The target is a bacterial rubrerythrin diiron-binding domain-containing protein, possibly just one domain of it, and the binder is a nanobody. Nothing here is measured: structures and outcomes alike are computed predictions.

Target sequence: MINVAKAPIDKLLGYAMRAEMDSDRIYTEMSNRVKNPLLIQKFRILAFEEQKHKTVLEHLFQSIYPGDTPEVPEKVDPKLLPAVIIRPTSDLVDILRQAMEAEKSAQTLYSGLAKRVEQGKKKILEYLSKVERSHYLMLRSEYAMAQQFEDYGEKDIDKVVT

Starting nanobody: QVQLVESGGGLVQAGGSLTLSCVASGRTRHILVMGWFRQAPGKEREFVAAILGTGGNTNYADSVKGRFTISRDDAKNTVYLQMNSLKPEETAVYYCAAGIGLRLATSPEEYDYWGQGTQVTVSS

Here is the predicted structure of the unmutated complex.
Amino acid sequence: MINVAKAPIDKLLGYAMRAEMDSDRIYTEMSNRVKNPLLIQKFRILAFEEQKHKTVLEHLFQSIYPGDTPEVPEKVDPKLLPAVIIRPTSDLVDILRQAMEAEKSAQTLYSGLAKRVEQGKKKILEYLSKVERSHYLMLRSEYAMAQQFEDYGEKDIDKVVT
Amino acid sequence: QVQLVESGGGLVQAGGSLTLSCVASGRTRHILVMGWFRQAPGKEREFVAAILGTGGNTNYADSVKGRFTISRDDAKNTVYLQMNSLKPEETAVYYCAAGIGLRLATSPEEYDYWGQGTQVTVSS
């Protein structure tokens, strides 16, 4: 098992960059699969924020390892971060569940990394951890709606009549 | 897979100066802090100085502030300890240490790699 307290920081940053890229991909894919206009917008905003997080991580890496290039792995290490798997048959509930798990694991990774650095770098990682927490909570709300309402991804929920 | 090799130890008169060097080799990419500790006979290993791999931030034990200077040469993977105004009680084996966290740690437990040490003897 990868120990966030003891693993090399450059390796952990590489996994974090992979996770942000994977989240960008899943949110982009979801924005193309759902028809609910409000949910499309939410996924597009999330995808854009994950792109910004990757950029923040790249700048953070450069500040720690000037002149070096991060080694971004092709897959997350499942002992550290969940792999996100989207199949043509995957439904909205399953994808939201996977996204929630990824956001929670990223929150934990950023909190653990923050304990290994000082000053401004610590603040950046704590901020990223807080943003991932907010994404988790928003996804949890969408997950609950998707579980309660058939066709949630397809229809404007405001038109549902009791 | 990191090796640390100290050099520059020896005999010096009280009030004298000495420069220690530590060369890191192997998988040094992960090293973010390097430092010096010392151990006199019958005593615990104690912190002397540390320097971060980025930004050049340093930390010194109170007993050496103003007399010792830690510095680094990234091209050579080398850290230096300039020791001025040496006192007889600073006679010890001096150890180079390296860590993979970005922290100016003073506890030996936070350092992941250690050299074999170099003897410094300060005579009155």

Numbering runs sequentially along each chain, not by an antibody scheme. The target's site combines helical residues (Ile9, Asp10, Ser63, Ile64, Lys115, Arg116, Lys121) with loop residues (Lys6, Pro8, Tyr65, Pro66, Asp68, Thr69, Glu71, Val117, Glu118, Gln119). The starting nanobody meets it mainly through CDR1 and CDR3. Each step makes one or two swaps in the reference, the best design so far, and is judged against it.

## Step 1: L32F+R103S

The L32F+R103S variant shows reduced predicted binding. In the reference, CDR1 Leu32 sits against the target's Ile9, Ile64 and Tyr65, while CDR3 Arg103 lies along target Arg116 and Glu118. The variant cannot be placed reliably. A ring may crowd the first patch, or serine fall short of the second, but we cannot separate the two.

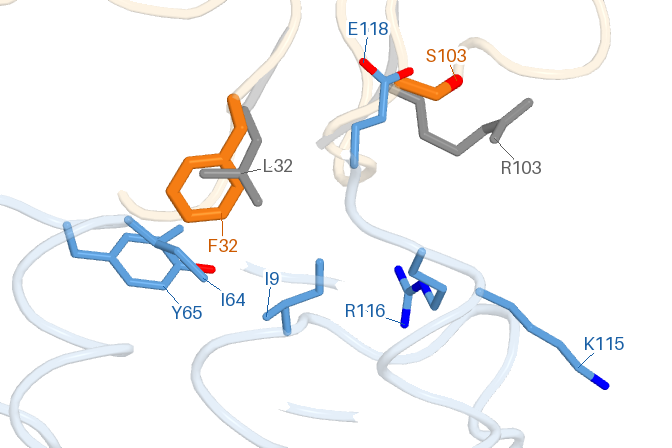
L32F+R103S laid onto the earlier pose near target Ile9, Ile64, Tyr65, Arg116 and Glu118, with old side chains gray, new ones orange and target residues blue. The close-ups each come from a single predicted structure, whose polar contacts are dashed; the text goes by what most predictions agree on, which may be fewer bonds.

## Step 2: L32Y+L102M

When L32Y+L102M is applied, binding is expected to weaken. Binder Leu102 normally rests on target Ile64, Val117 and Lys121, its backbone hydrogen-bonded to that of Arg116. Here it becomes a more flexible methionine while binder Leu32 becomes a bulky aromatic. No dependable pose emerges, and either swap could be responsible.

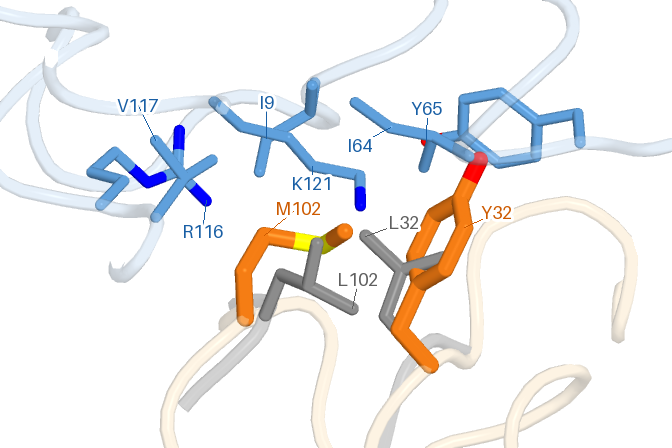
L32Y+L102M overlaid on the earlier pose, with target Ile9, Ile64, Tyr65, Val117 and Lys121.

## Step 3: R29N

Next is R29N, which is predicted to bind more weakly than the reference. CDR1 Arg29 forms salt bridges with the target's Asp10, Asp68 and Glu71. Asparagine is shorter and neutral, so it presumably cannot satisfy this acidic cluster, though its placement is too uncertain to show that directly.

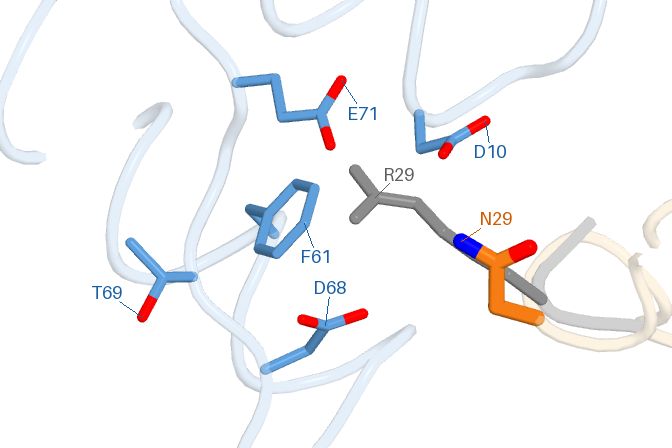
R29N set on the earlier pose beside target Asp10, Asp68 and Glu71.

## Step 4: I100Q

With I100Q, computed affinity stays about where it was. Binder Ile100 uses its backbone to hydrogen-bond to target Arg116, whereas the glutamine only grazes target Lys6, Pro8, Ile9 and Arg116. The polar side chain seems to find no firm partner, and the starting design remains the reference.

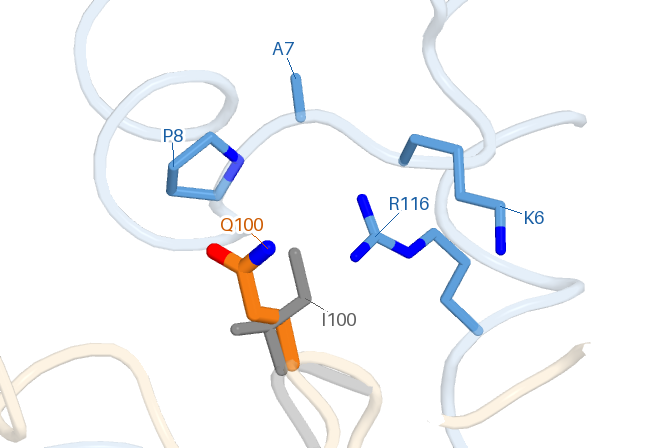
I100Q near target Lys6, Pro8 and Arg116.

## Step 5: H30R

Should H30R be made, recognition of the target is predicted to deteriorate. CDR1 His30 leans on target Pro8 and hydrogen-bonds to Asp10. Arginine might look a natural partner for that aspartate, yet the variant has no trustworthy pose. I suspect the compact ring supplies packing and hydrogen-bond geometry that a long chain cannot.

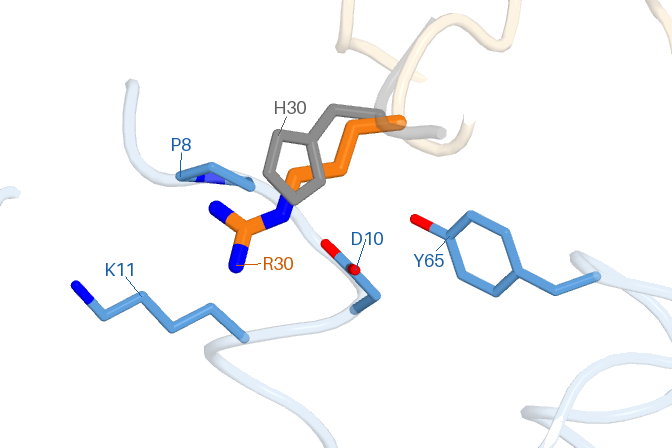
H30R superimposed on the earlier pose, with target Pro8, Asp10, Lys11 and Tyr65.

## Step 6: R29H+R103E

The R29H+R103E variant shows weaker binding in the prediction, and its position on the target is unresolved. Histidine lacks the reach and steady charge that binder Arg29 brings to the acidic cluster, and glutamate in place of binder Arg103 would put an acid near target Glu118. Both are plausible costs. The reference is still the starting design.

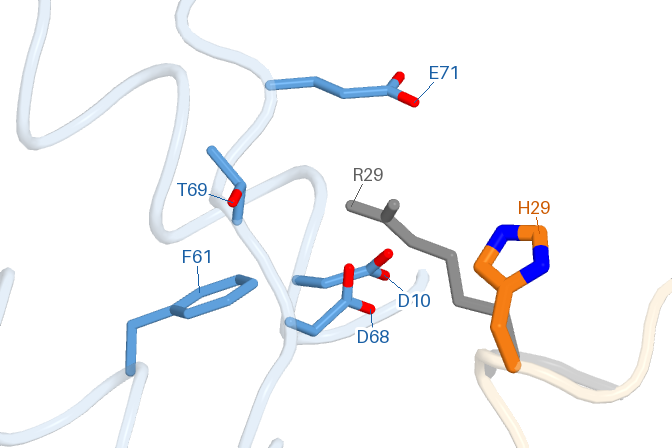
R29H laid onto the earlier pose, facing target Asp10, Asp68 and Glu71.

## Step 7: I100L

When I100L is applied, modelled binding strengthens. Where isoleucine made a backbone hydrogen bond to target Arg116, leucine settles against target Pro8. Further along CDR3, Glu109 gains a backbone hydrogen bond and Asp112 a salt bridge, both to target Lys6. Moving the side chain's branch outward may help it reach the proline and let the loop adjust. This variant becomes the reference.

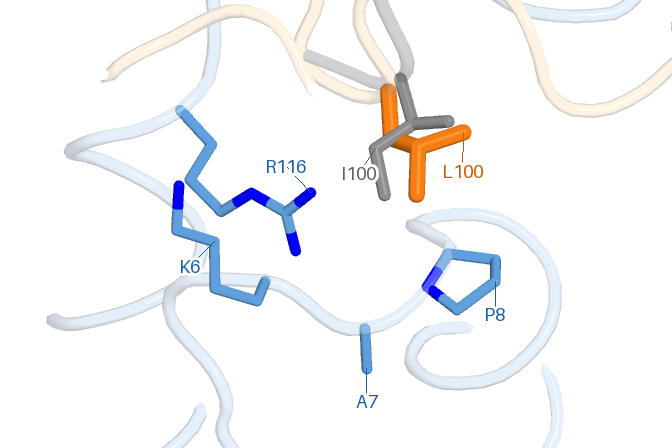
I100L beside target Lys6, Pro8 and Arg116.

## Step 8: L100E+L102I

Now take L100E+L102I, predicted to bind far more weakly than the reference. Glutamate puts a charge where binder Leu100 met target Pro8, and isoleucine adds a branch right beside the backbone that binder Leu102 pairs with target Arg116. Either could unseat CDR3, but there is no reliable pose to inspect.

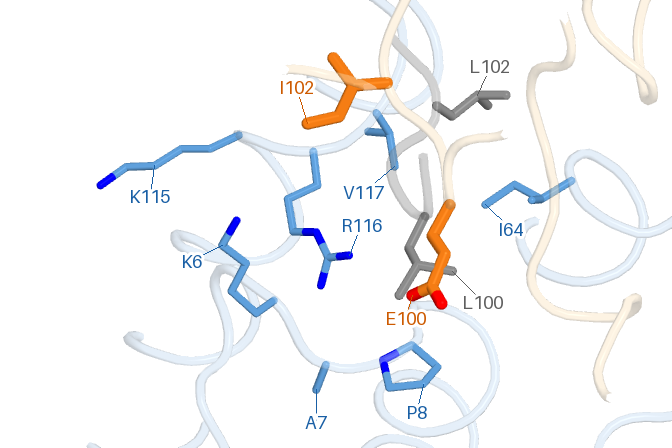
L100E+L102I with target Pro8, Ile64, Arg116 and Val117.

## Step 9: G101D

With G101D, affinity is expected to increase. Binder Gly101 only brushed target Ile9 and Arg116; the aspartate lies against Arg116 and forms a salt bridge with it. Binder Arg103 also gains a hydrogen bond to the backbone of target Lys115.

In exchange, binder Thr54 leaves target Pro66, binder Leu102 leaves target Ile64, and binder Glu109 loses its bond to target Lys6. The new charge pair apparently outweighs these losses, and G101D is carried forward with I100L.

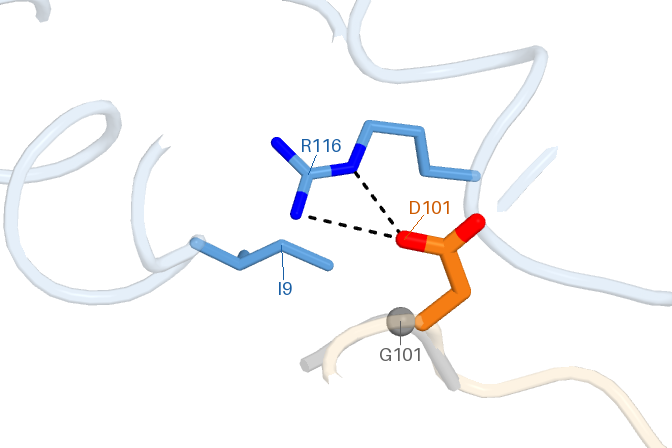
G101D next to target Ile9 and Arg116.

## Step 10: L100E+R103E

Should L100E+R103E be made, predicted recognition deteriorates sharply. In this reference, binder Leu100 makes only glancing contact, while binder Arg103 bonds to the backbone of target Lys115 and stretches over Arg116, Val117 and Glu118. The variant finds no convincing placement. Repulsion from target Glu118 may contribute, and L100E has now appeared in both steep falls, but neither swap is tested alone.

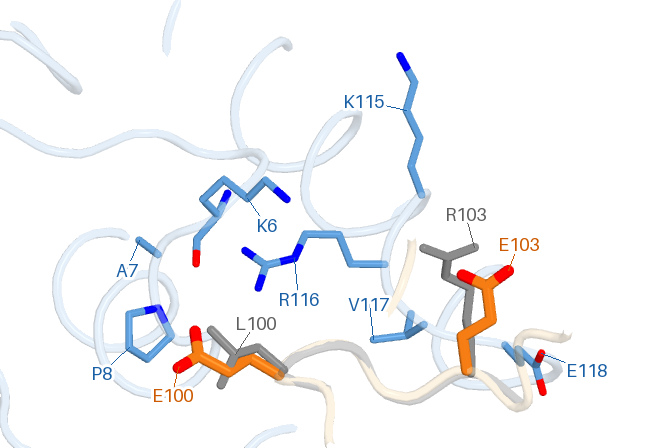
L100E+R103E overlaid on the earlier pose, with target Pro8, Lys115, Arg116, Val117 and Glu118.

## Step 11: N57R+D112S

The N57R+D112S variant shows improved predicted binding. CDR2 Asn57 had no lasting contact, but arginine reaches target Glu118 for a salt bridge, and binder Leu102 regains target Ile64. Binder Asp112 no longer holds the target steadily in the reference, and neither does the serine replacing it. The bridge is the visible gain, though removing an acid could also matter. Both swaps enter the reference.

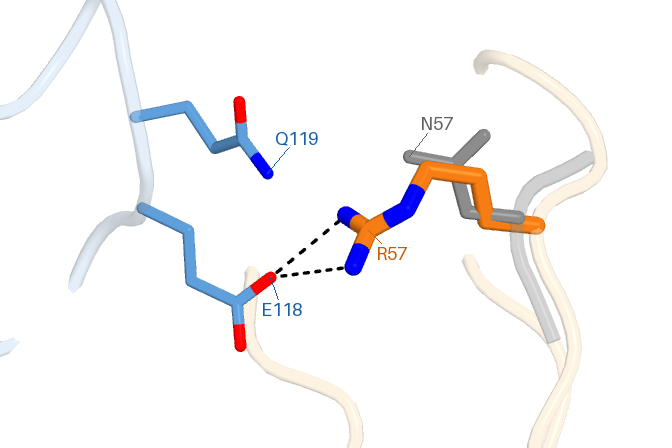
N57R with target Glu118 and Gln119.

## Step 12: G53L+T54F

When G53L+T54F is applied, modelled binding is essentially unchanged. Binder position 53 has no steady contact as glycine or leucine. Binder Thr54 skimmed target Ser63, Ile64 and Pro66, and phenylalanine now rests on Pro66. However, binder Leu32 loses target Ile9, and binder Arg103 loses its packing against target Arg116 and Val117. Gains and losses may cancel, and the reference stands.

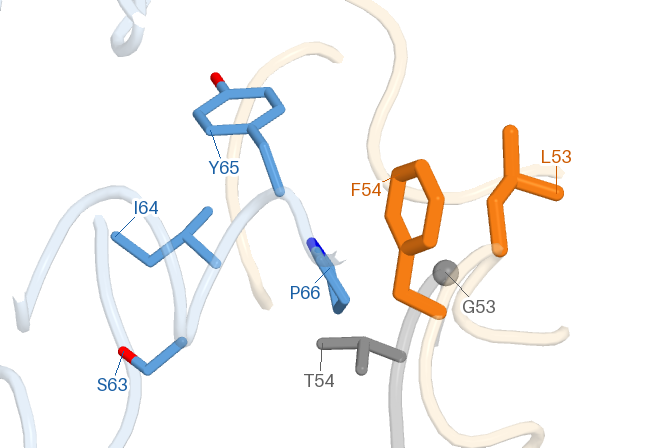
G53L+T54F near target Ser63, Ile64, Tyr65 and Pro66.

## Step 13: T54F+L102Q

Consider T54F+L102Q, computed to bind about as strongly as the reference. Binder Phe54 again finds target Pro66. Binder Gln102 gives up leucine's contact with target Ile64 but keeps Val117 and Lys121, and its backbone now pairs with that of target Glu118 as well as Arg116. Polar bonding seems to offset the lost hydrophobic contact. Neither swap is kept.

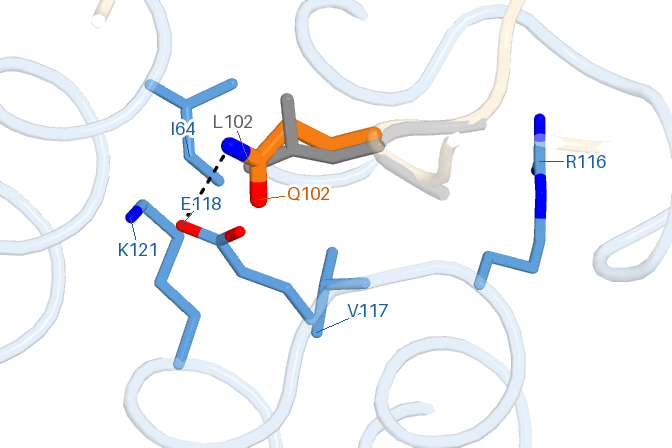
L102Q among target Ile64, Arg116, Val117, Glu118 and Lys121.

## Step 14: L102Q

With L102Q alone, predicted affinity stays roughly put. Glutamine makes the same trade, with a further hydrogen bond to the backbone of target Glu118. This suggests that binder position 102 need not be strictly hydrophobic, and that T54F added little in the previous step. The reference retains leucine.

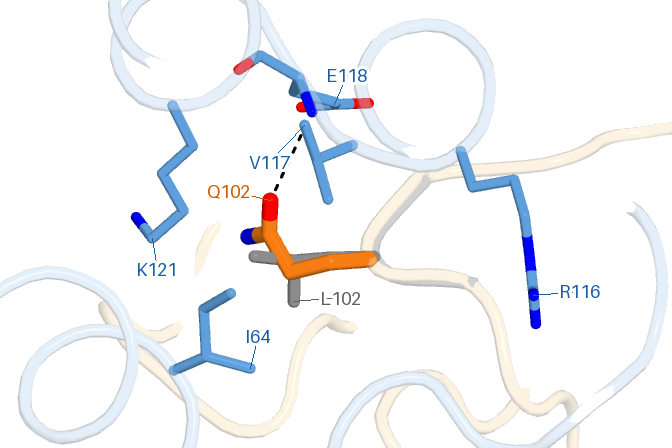
L102Q with target Ile64, Arg116, Val117, Glu118 and Lys121 drawn.

## Step 15: L32F

Should L32F be made, recognition is expected to deteriorate greatly. Phenylalanine still touches target Ile64 and Tyr65 but loses leucine's contact with Ile9. The ring probably fits this hydrophobic patch poorly. Since the swap is harmful alone here, the aromatics may also have contributed in steps 1 and 2.

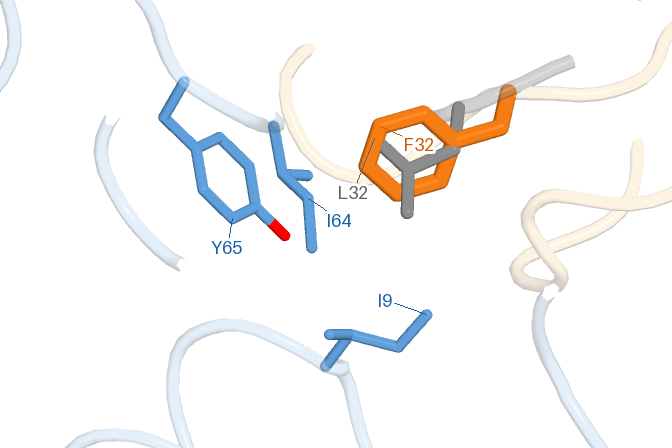
L32F against target Ile9, Ile64 and Tyr65.

## Step 16: A105G

The A105G variant shows much the same predicted binding. Neither alanine nor glycine at this CDR3 position holds a contact with the target, so the methyl group appears dispensable. The swap is not carried forward.

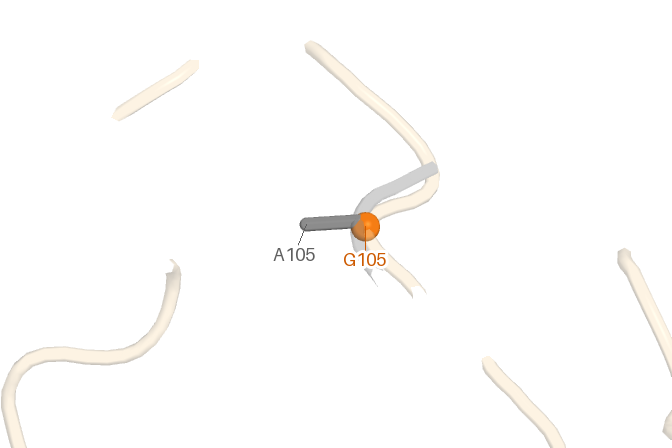
A105G, with no target residue close enough to draw.

## Step 17: L32I

When L32I is applied, binding is predicted to weaken. Isoleucine meets target Ile9, Ile64 and Tyr65 just as leucine does, so the local contacts do not explain the result. Elsewhere, binder Arg29 gains packing against target Glu71, but binder Leu102 loses target Ile64, and binder Arg103 loses target Arg116 and Val117. The altered branching may shift how CDR3 sits. Leucine stays.

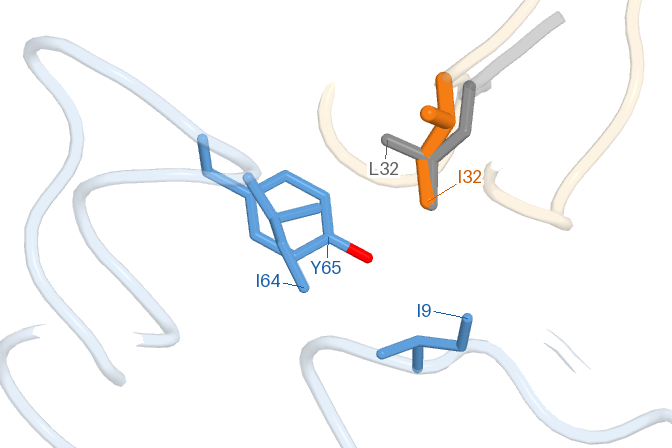
L32I beside target Ile9, Ile64 and Tyr65.

## The resulting design

The best design is the reference from step 11, carrying N57R+I100L+G101D+D112S. It is predicted to bind far better than the start, with moderate confidence in the modelled interface.

Final sequence: QVQLVESGGGLVQAGGSLTLSCVASGRTRHILVMGWFRQAPGKEREFVAAILGTGGRTNYADSVKGRFTISRDDAKNTVYLQMNSLKPEETAVYYCAAGLDLRLATSPEEYSYWGQGTQVTVSS

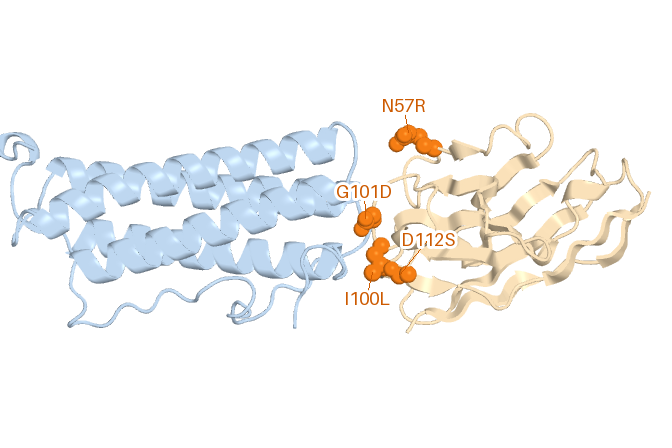
The whole final complex, with the target pale blue, the binder pale orange and side chains that differ from the start as orange spheres.

## What this target wants

In CDR1, the predictions favor Arg29, long and positive, for the target's Asp10, Asp68 and Glu71, and the compact His30 for target Pro8 and Asp10. At binder position 32 they favor leucine against target Ile9, Ile64 and Tyr65. Shape seems to matter there beyond hydrophobicity, since even isoleucine does worse.

In CDR3, they favor Leu100 against target Pro8 and an acid, Asp101, opposite target Arg116. Binder position 102 accepts leucine or glutamine, both of which pair backbones with target Arg116 and rest on Val117 and Lys121. Binder Arg103 runs along target Lys115 to Glu118, though its worth is never isolated. Target Glu118 also takes a backbone hydrogen bond from binder Leu104 and a salt bridge from CDR2 Arg57, whose predicted benefit is seen only together with D112S.

The predictions argue against aromatics at binder position 32, shorter neutral residues at 29 and arginine at 30. Glutamate at 100 or 103 also looks worth avoiding, although that evidence comes only from paired swaps. Adding bulk at 53 and 54 or trimming 105 brings no predicted gain.